# Minibinder variants against a bacterial tetratricopeptide repeat protein

The target is a bacterial tetratricopeptide repeat-containing protein: MNKLPNKIYKKITDLCMLGDRLAEKKKYSEAINVYFEALDLLPKPETNWDAATWILTAIGDTDFLMGNYEAGRDNLIAVMHCPNAIGNPFIHLRLGQCQYELEEYDRAADELARAFIIEGEELFAQEDEKYLNFIKSKLEEPEGGW

The starting minibinder has 78 residues: GIAKIYEFFSWMIFVLNQKFDILNEDELNELIDELEEELDEILEDAVKKGEITEEARKKYKERFEKMRKKYIEMHRSK

A model of the two together, with the target as the first chain:
């Protein structure tokens, strides 16, 4: 496993905690700035690091919540090149939601289907119902219901 | 809600992988216990707010236990 120098690890950890607190207060632009500051501390290539997965997911989630769907899509695509990203249903959900809002419906269907297959309806429970309705319209209902 | 839970699991992987090789087994167990306390707070808040069910909380606890066992087994193998 690749290990960050302790000084960089501590700084990234502190910045990410600050970003989380800012996002919880809905200070989304400030949170994103702090998350990018943390990302910039990673040695190149940034996609080698577990931290990149966490940071870029947080950025993409924040982009989605702000309605910055183009930025969210781009950041969440970048996450897919980072460790342990593929198969995380939340990453697939947020990427698919950004793609849906950008009217990239074929790609959105692919990502939302991945999220639905992994976690099911529970993942969509706190989301606008349009996303669950969209993916159900693209998938045949399994025997016995969803 | 569920976003915070999956962000926590991504965070946990980052923290555990960073510390894995420098901790002994007792220290690793202590770190995992601290992470479990943090997860329990996140899950309790989510249940209280009606964001997840008790059944969902149980599922996330089971996922955490699978990860605990995986990390301990990997550590013993090194």
């Amino acid at each position: 496993m690749n290990k960050l120098p302790n000084k960089i690890y501590k700084k990234i950890t502190d910045l990410c905690m600050l970003g989380d607190r800012l996002a919880e207060k809905k200070k989304y632009s400030e949170a994103i700035n702090v998350y990018f500051e943390a990302l910039d501390l990673l040695p190149k290539p940034e996609t080698n690091w577990d931290a990149a997965t966490w940071i870029l997911t947080a950025i993409g989630d924040t982009d989605f919540l702000m309605g910055n769907y183009e930025a969210g899509r781009d950041n969440l695509i970048a996450v897919m090149h980072c460790p342990n990203a593929i198969g995380n249903p939340f990453i697939h959900l947020r990427l698919g939601q950004c793609q849906y809002e950008l009217e990239e419906y074929d790609r959105a269907a692919d990502e939302l289907a991945r999220a639905f297959i992994i976690e099911g309806e529970e993942l969509f429970a706190q989301e606008d119902e349009k996303y669950l309705n969209f993916i159900k319209s693209k998938l045949e209902e399994p025997e016995g219901g969803w | 809600g569920i976003a915070k839970i999956y962000e926590f699991f991504s965070w946990m992987i980052f923290v555990l992988n960073q510390k894995f090789d420098i901790l002994n087994e007792d220290e690793l167990n202590e770190l995992i216990d601290e992470l479990e306390e943090e997860l329990d707070e996140i899950l309790e808040d989510a249940v209280k707010k009606g964001e997840i069910t008790e059944e969902a909380r149980k599922k996330y606890k089971e996922r955490f236990e699978k990860m605990r066992k995986k990390y301990i087994e990997m550590h013993r193998s090194k």

Binder helix 1 forms most of the interface. It runs from target P89, F90 and L123, across W54, to a patch around L4, Y9 and D50 at the target's N-terminal end. Binder helix 3 and the loop before it lie beside target E119, E122 and Q126.

Nothing here comes from measurement; every structure and outcome is computed. Each candidate is made from, and compared with, the current lead, which is the best design so far.

## Helix 1 and its flanking contacts

The first candidate combines W11->K and Q18->N. Binder W11 rests on target T13 and W54, while Q18 lies against target L4 and Y9 and hydrogen bonds to the L4 backbone. The pair leaves predicted binding about unchanged. K11 still touches W54, and N18 keeps Y9 and the hydrogen bond, which may be enough to preserve the fit. Elsewhere, binder I13 gains packing with target N84 and binder Y6 loses it with E119. Neither swap is kept.

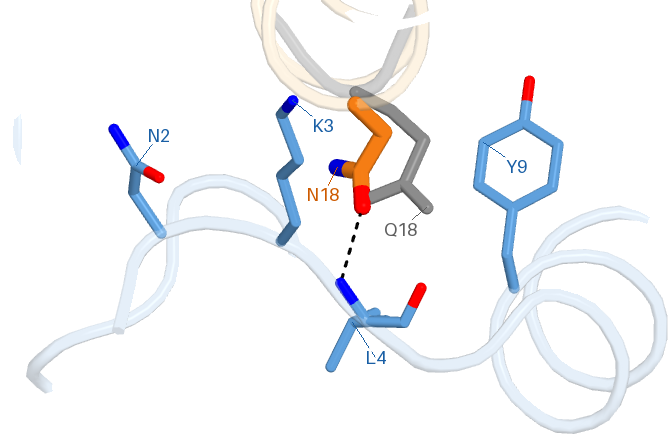
Q18->N beside target K3, L4 and Y9, with the old side chain gray, the new one orange and target residues blue. Only one of the repeated predictions is pictured each time, with dashes for its possible hydrogen bonds; only those that persist from model to model count as bonds in the text.

Next come F14->H and Q18->S. Binder F14 sits among target L4, Y9, D50 and A51, sharing L4 and Y9 with Q18. This variant is predicted to be a weaker binder than the current lead. It has no reliable pose, but both replacements are smaller and probably cover the patch less well.

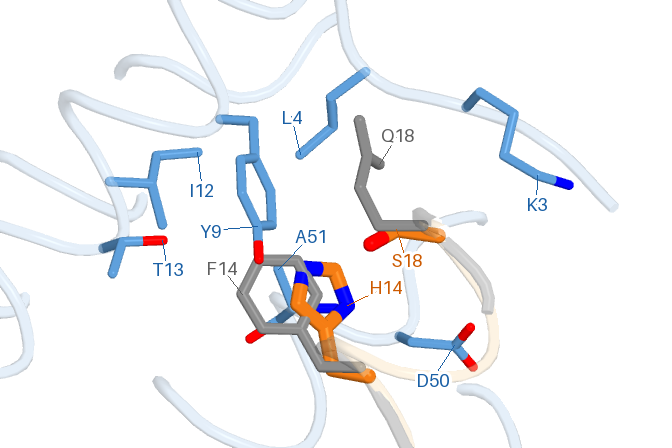
F14->H and Q18->S, laid onto the earlier pose, near target L4, Y9, D50 and A51.

A56->S changes a helix 3 residue that only grazes target E122. The result is predicted affinity parity, so alanine stays. Serine adds a hydrogen bond to E122, which may do little more than replace bonds to water.

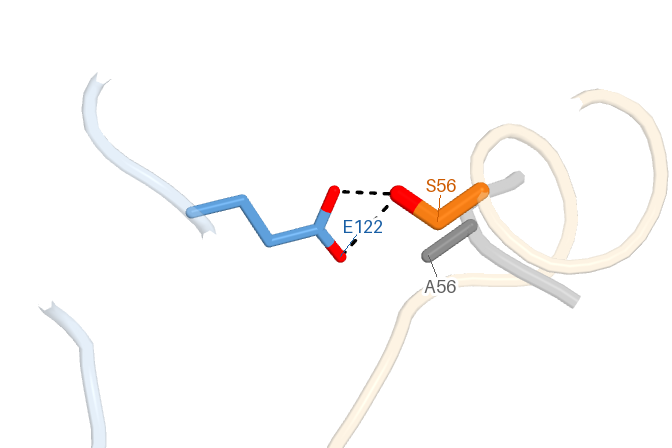
A56->S next to target E122.

I2->V shortens a binder side chain resting on target L123. It yields a binder modelled as equivalent to the current lead and is set aside. Valine still reaches L123, so the extra carbon seems dispensable.

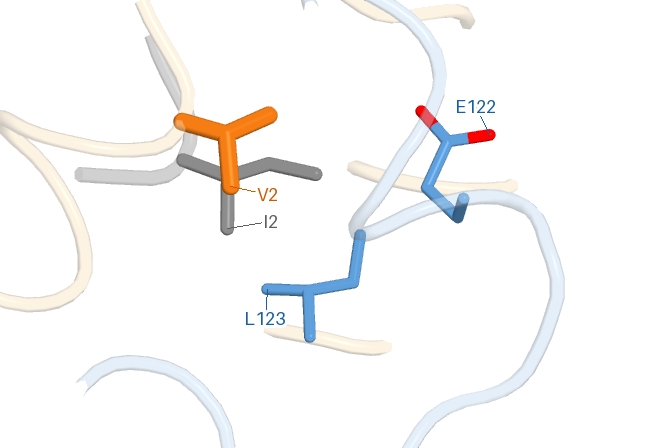
I2->V near target E122 and L123.

F14->Q alters the ring lying against target L4 and Y9, and its partner K59->R alters a helix 3 salt bridge to target E119. The binder is now expected to bind less readily. Its placement is uncertain. Since arginine keeps the charge, loss of the ring is the likelier cause, though the swaps are not tested separately.

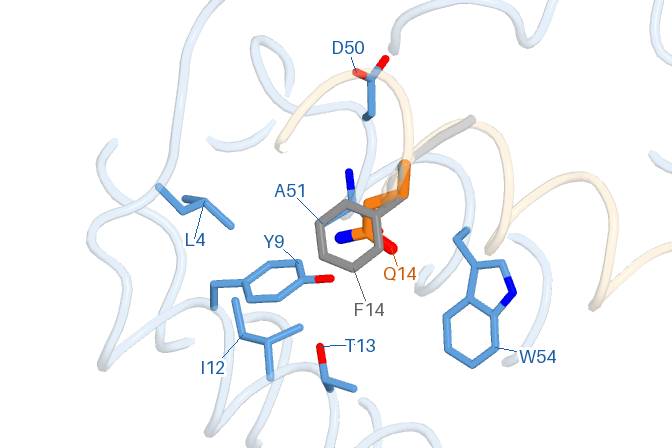
F14->Q, overlaid on the earlier pose, among target L4, Y9, I12 and W54.

Q18->M replaces the binder amide that hydrogen bonds to the target L4 backbone and touches Y9. The swap weakens predicted binding. No dependable pose emerges, but methionine has similar length and cannot donate that hydrogen bond, which suggests the bond matters.

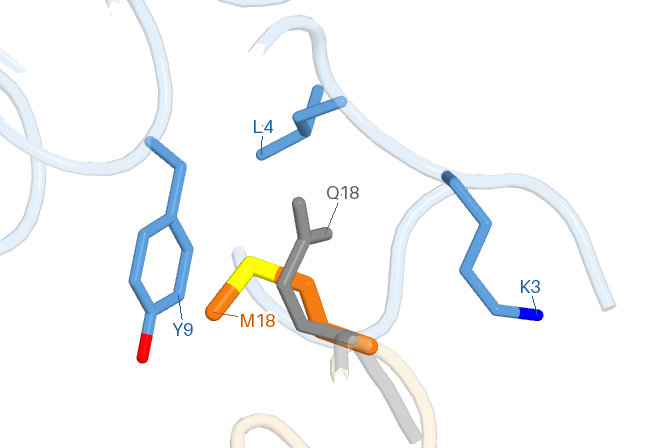
Q18->M, laid onto the earlier pose, beside target K3, L4 and Y9.

The next candidate carries K4->E and F14->Y. Binder K4 forms a salt bridge with target E24, and F14 occupies the patch around target L4 and A51. Relative to the current lead, this is a weaker binder in the prediction, with no trustworthy contacts. E4 could repel E24, the tyrosine hydroxyl could be hard to bury, or both.

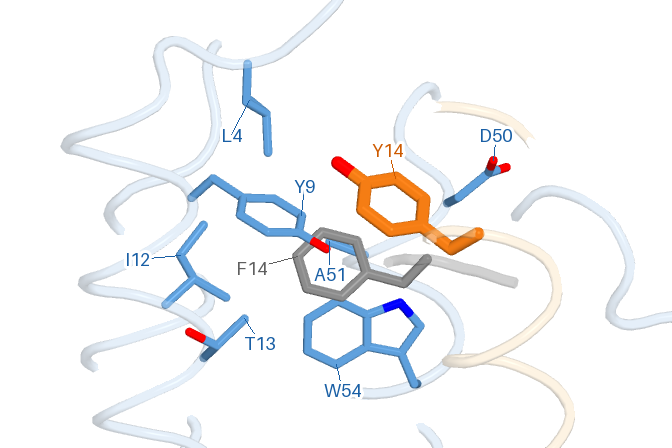
F14->Y among target L4, Y9, I12, D50 and A51.

F14->W revisits that patch together with N17->W. Binder N17 touches target M1, hydrogen bonds to D50 and makes a backbone hydrogen bond with K3. The variant shows a predicted affinity loss and cannot be placed with confidence. Two bulky rings may crowd the site, and the asparagine that bonds to D50 is gone. The starting design remains the current lead.

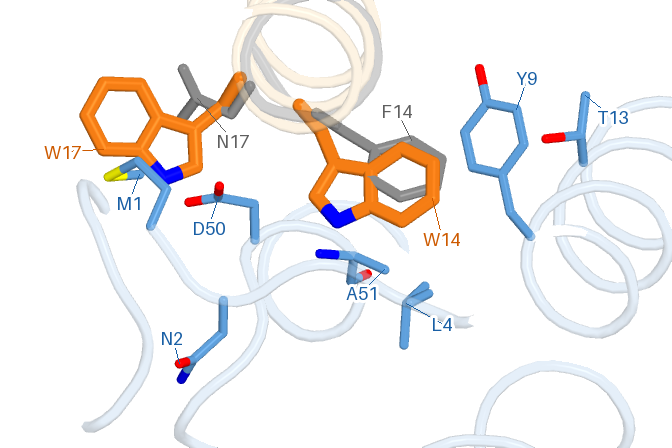
F14->W and N17->W, overlaid on the earlier pose, near target M1, L4, Y9 and D50.

## Around target W54, D50 and F90

E7->S changes a binder glutamate that lies near target D20 and D61 and has a backbone hydrogen bond with W54. It yields a tighter predicted binder, which becomes the current lead. S7 hydrogen bonds to W54, and the gain probably comes from removing a negative charge from acidic surroundings.

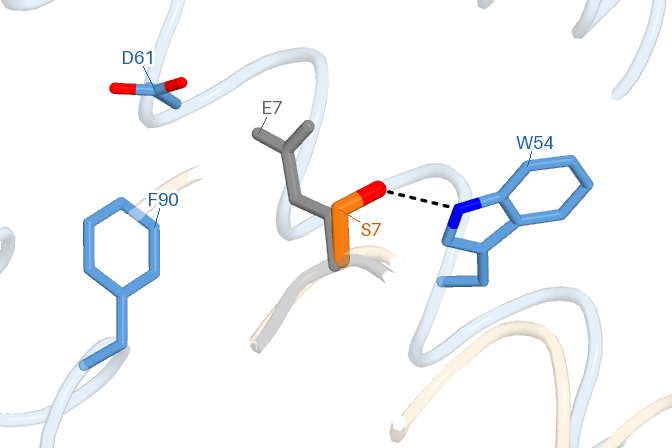
E7->S with target W54, D61 and F90.

N17->T is paired with E51->V. In the current lead, N17 touches target M1 and D50 and hydrogen bonds to the latter, while loop residue E51 leans on target Q126. The binder is expected to bind as before, and the pair is dropped. T17 retains M1 and the hydrogen bond, and V51 retains Q126, so both appear to be adequate substitutes. Packing shifts elsewhere: binder Y6, I13 and Y71 pick up target L123, D50 and M1 respectively, while F14 loses D50.

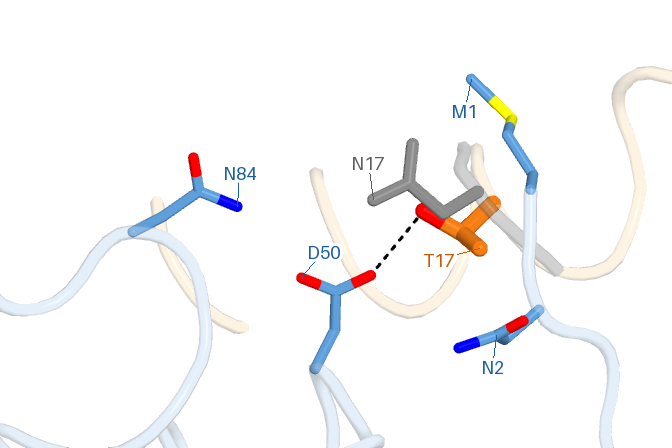
N17->T near target M1, D50 and N84.

I13->S and I22->T change two binder isoleucines. I13 brushes target D50 and N84, and I22 has no lasting target contact. The swaps leave modelled binding essentially unchanged and are not kept. S13 skims D50, T22 skims target K3, and binder F14 and N17 lose their packing with D50. These light contacts seem to have little net effect.

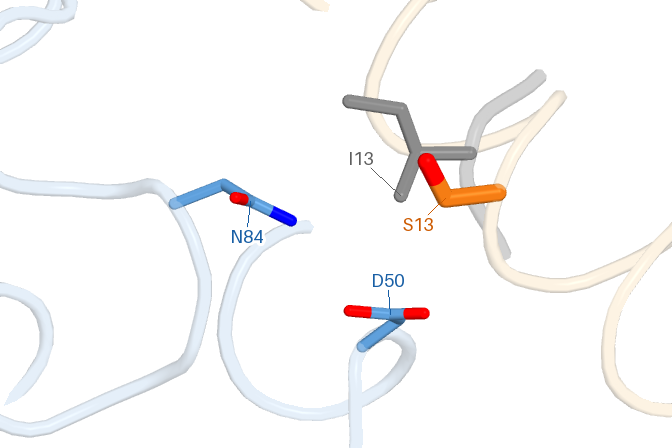
I13->S beside target D50 and N84.

Y6->L and Q18->L act at separate ends of the site. Binder Y6 lies on target P89, F90 and E119 and hydrogen bonds to E119, while Q18 bonds to the target L4 backbone. The variant is predicted to be a far weaker binder than the current lead, and its pose is unresolved. Leucine can make neither side-chain hydrogen bond, a plausible cause, though the share due to position 6 is unknown.

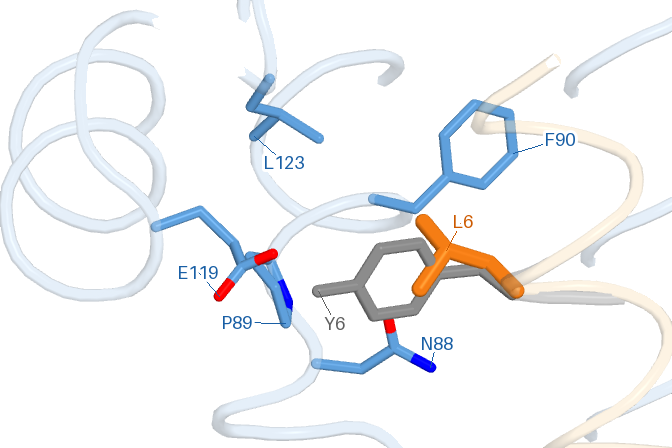
Y6->L, laid onto the earlier pose, near target P89, F90 and E119.

S10->K replaces a small binder residue sitting against target W54. The result is a large predicted affinity loss, with no credible pose. The long lysine may be forcing its charge into an enclosed part of the interface.

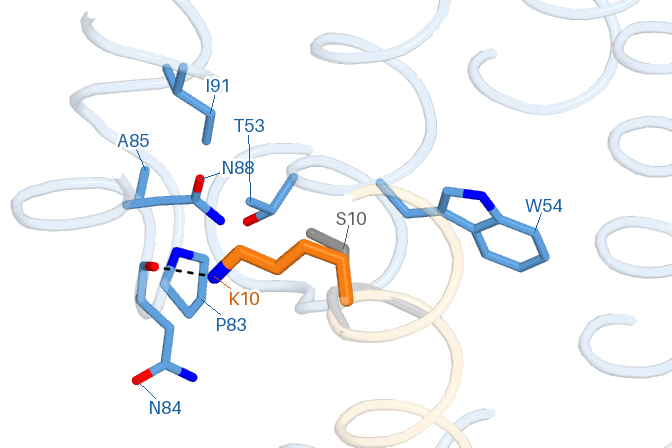
S10->K among target T53, W54, N84, N88 and I91.

## The target's N-terminal segment

Q18->M is now applied to the lead carrying S7, again replacing the amide bonded to the target L4 backbone. It yields a far looser binder in the prediction. The pose is again uncertain. Asparagine keeps the bond and is tolerated in its paired swap, so a hydrogen bond donor with enough reach seems important here.

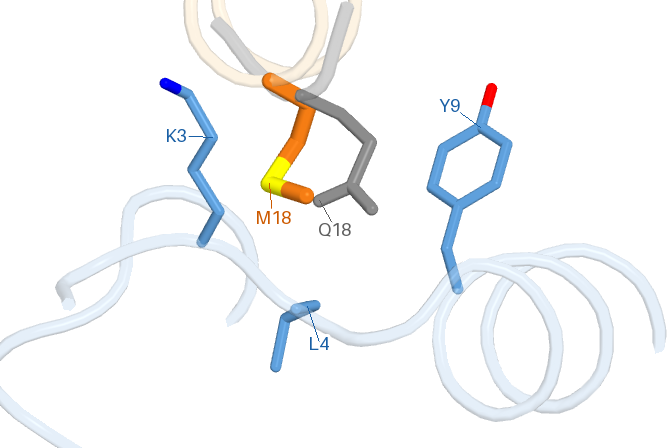
Q18->M with target K3, L4 and Y9.

I22->D changes a helix 1 residue with no steady partner on the target. The binder is now expected to bind more readily, and the swap joins the current lead. D22 forms a salt bridge with target K3. That charge pairing probably supplies what isoleucine and threonine cannot.

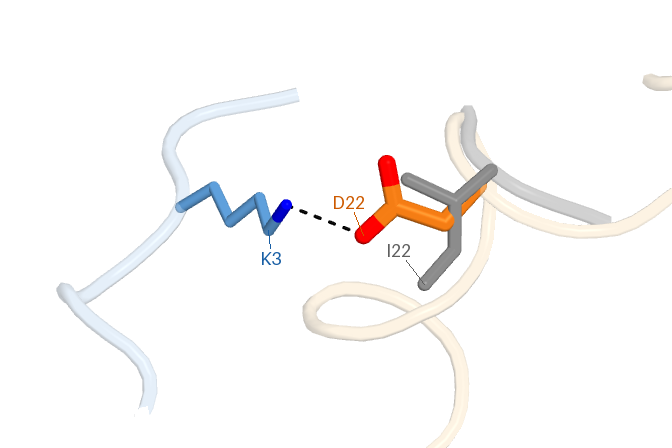
I22->D next to target K3.

## The W54 surface and the E122 edge

S10->L returns to the binder serine resting on target W54. The swap strengthens predicted binding and is carried forward. L10 fits against target T53, W54 and T57, apparently filling space that serine leaves open. Read alongside lysine, this suggests there is room for a larger side chain if it is compact and nonpolar.

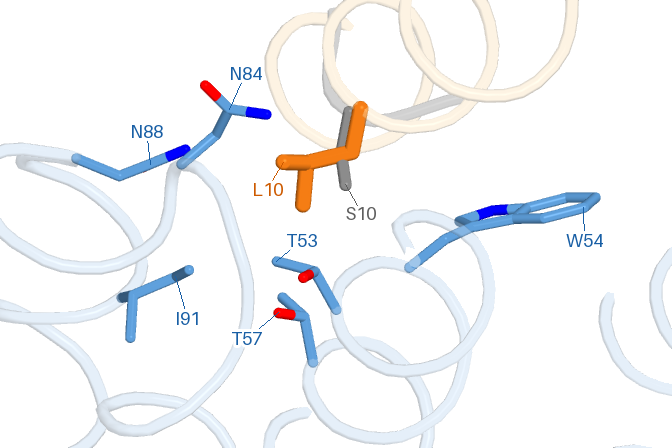
S10->L with target T53, W54 and T57.

T53->S changes the binder's own T53, a loop residue with a backbone hydrogen bond to target E122. The variant gives predicted affinity parity, so threonine stays. Serine keeps that bond and adds another to E122. As at binder position 56, extra hydrogen bonding to this glutamate seems worth little.

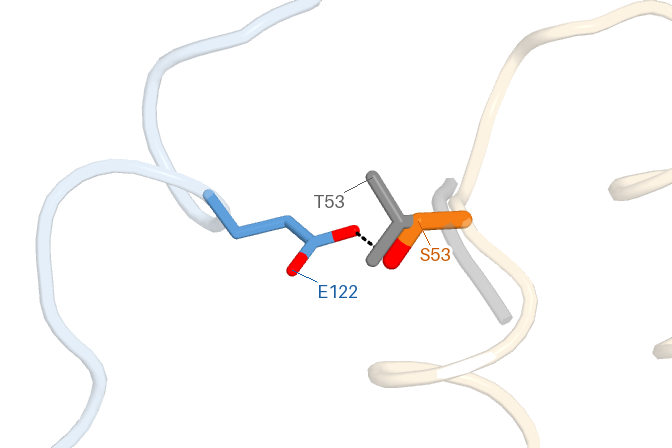
Binder T53->S beside target E122.

W11->K is combined with V15->M. In the current lead, W11 lies on target W54 and V15 just reaches target Y9. The pair yields a tighter modelled binder and becomes the current lead. The contacts do not explain why: K11 still meets W54, M15 only grazes Y9, and binder I2 and M74 lose their packing with target L123 and M1 respectively. Neither swap is tested alone, so neither can take the credit.

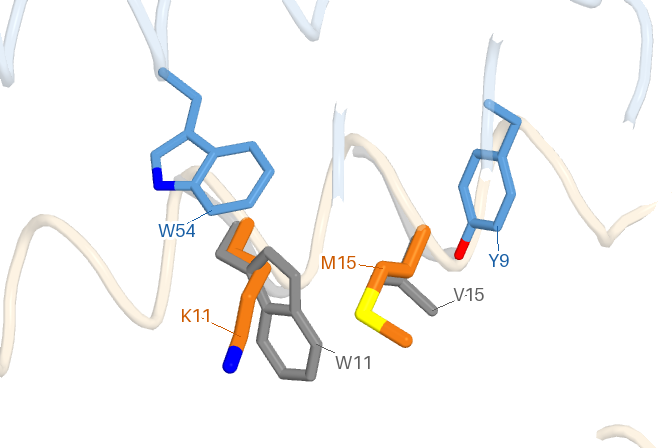
W11->K and V15->M near target Y9 and W54.

## The whole interface

The best design overall carries E7->S, S10->L, W11->K, V15->M and I22->D. It is predicted to bind far better than the start, with a confidently modelled interface.

Its sequence is: GIAKIYSFFLKMIFMLNQKFDDLNEDELNELIDELEEELDEILEDAVKKGEITEEARKKYKERFEKMRKKYIEMHRSK

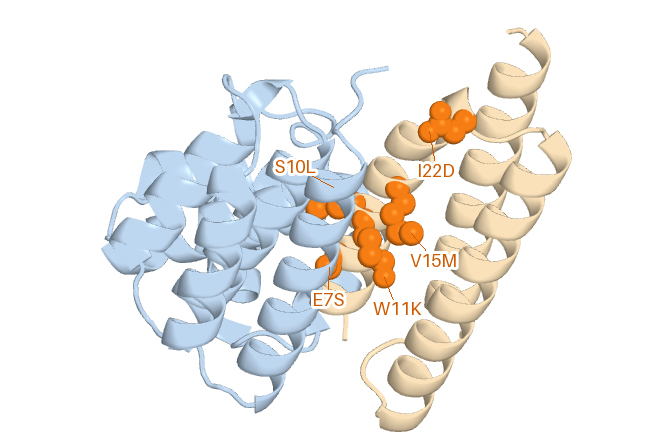
The final complex, with the target pale blue, the binder pale orange and side chains that differ from the start as orange spheres.

The predictions favor an interface carried by binder helix 1. At its center, they prefer a small neutral residue at position 7 and leucine at 10, both against target W54. Toward the target's N-terminus, they favor phenylalanine at 14, a hydrogen bonding side chain at 17 for target D50, an amide at 18 for the L4 backbone and an acid at 22 for K3. Binder K11 and M15 are favored as a pair.

Binder K4, Y6 and K59 keep their links to target E24 or E119. Like F14, they are changed only in paired swaps, so their individual importance is less certain. The swaps tried at binder positions 2, 13, 51, 53 and 56 make little predicted difference.

The predictions argue against a negative charge at 7, lysine at 10, nonpolar replacements at 18, and more polar or bulkier residues at 14.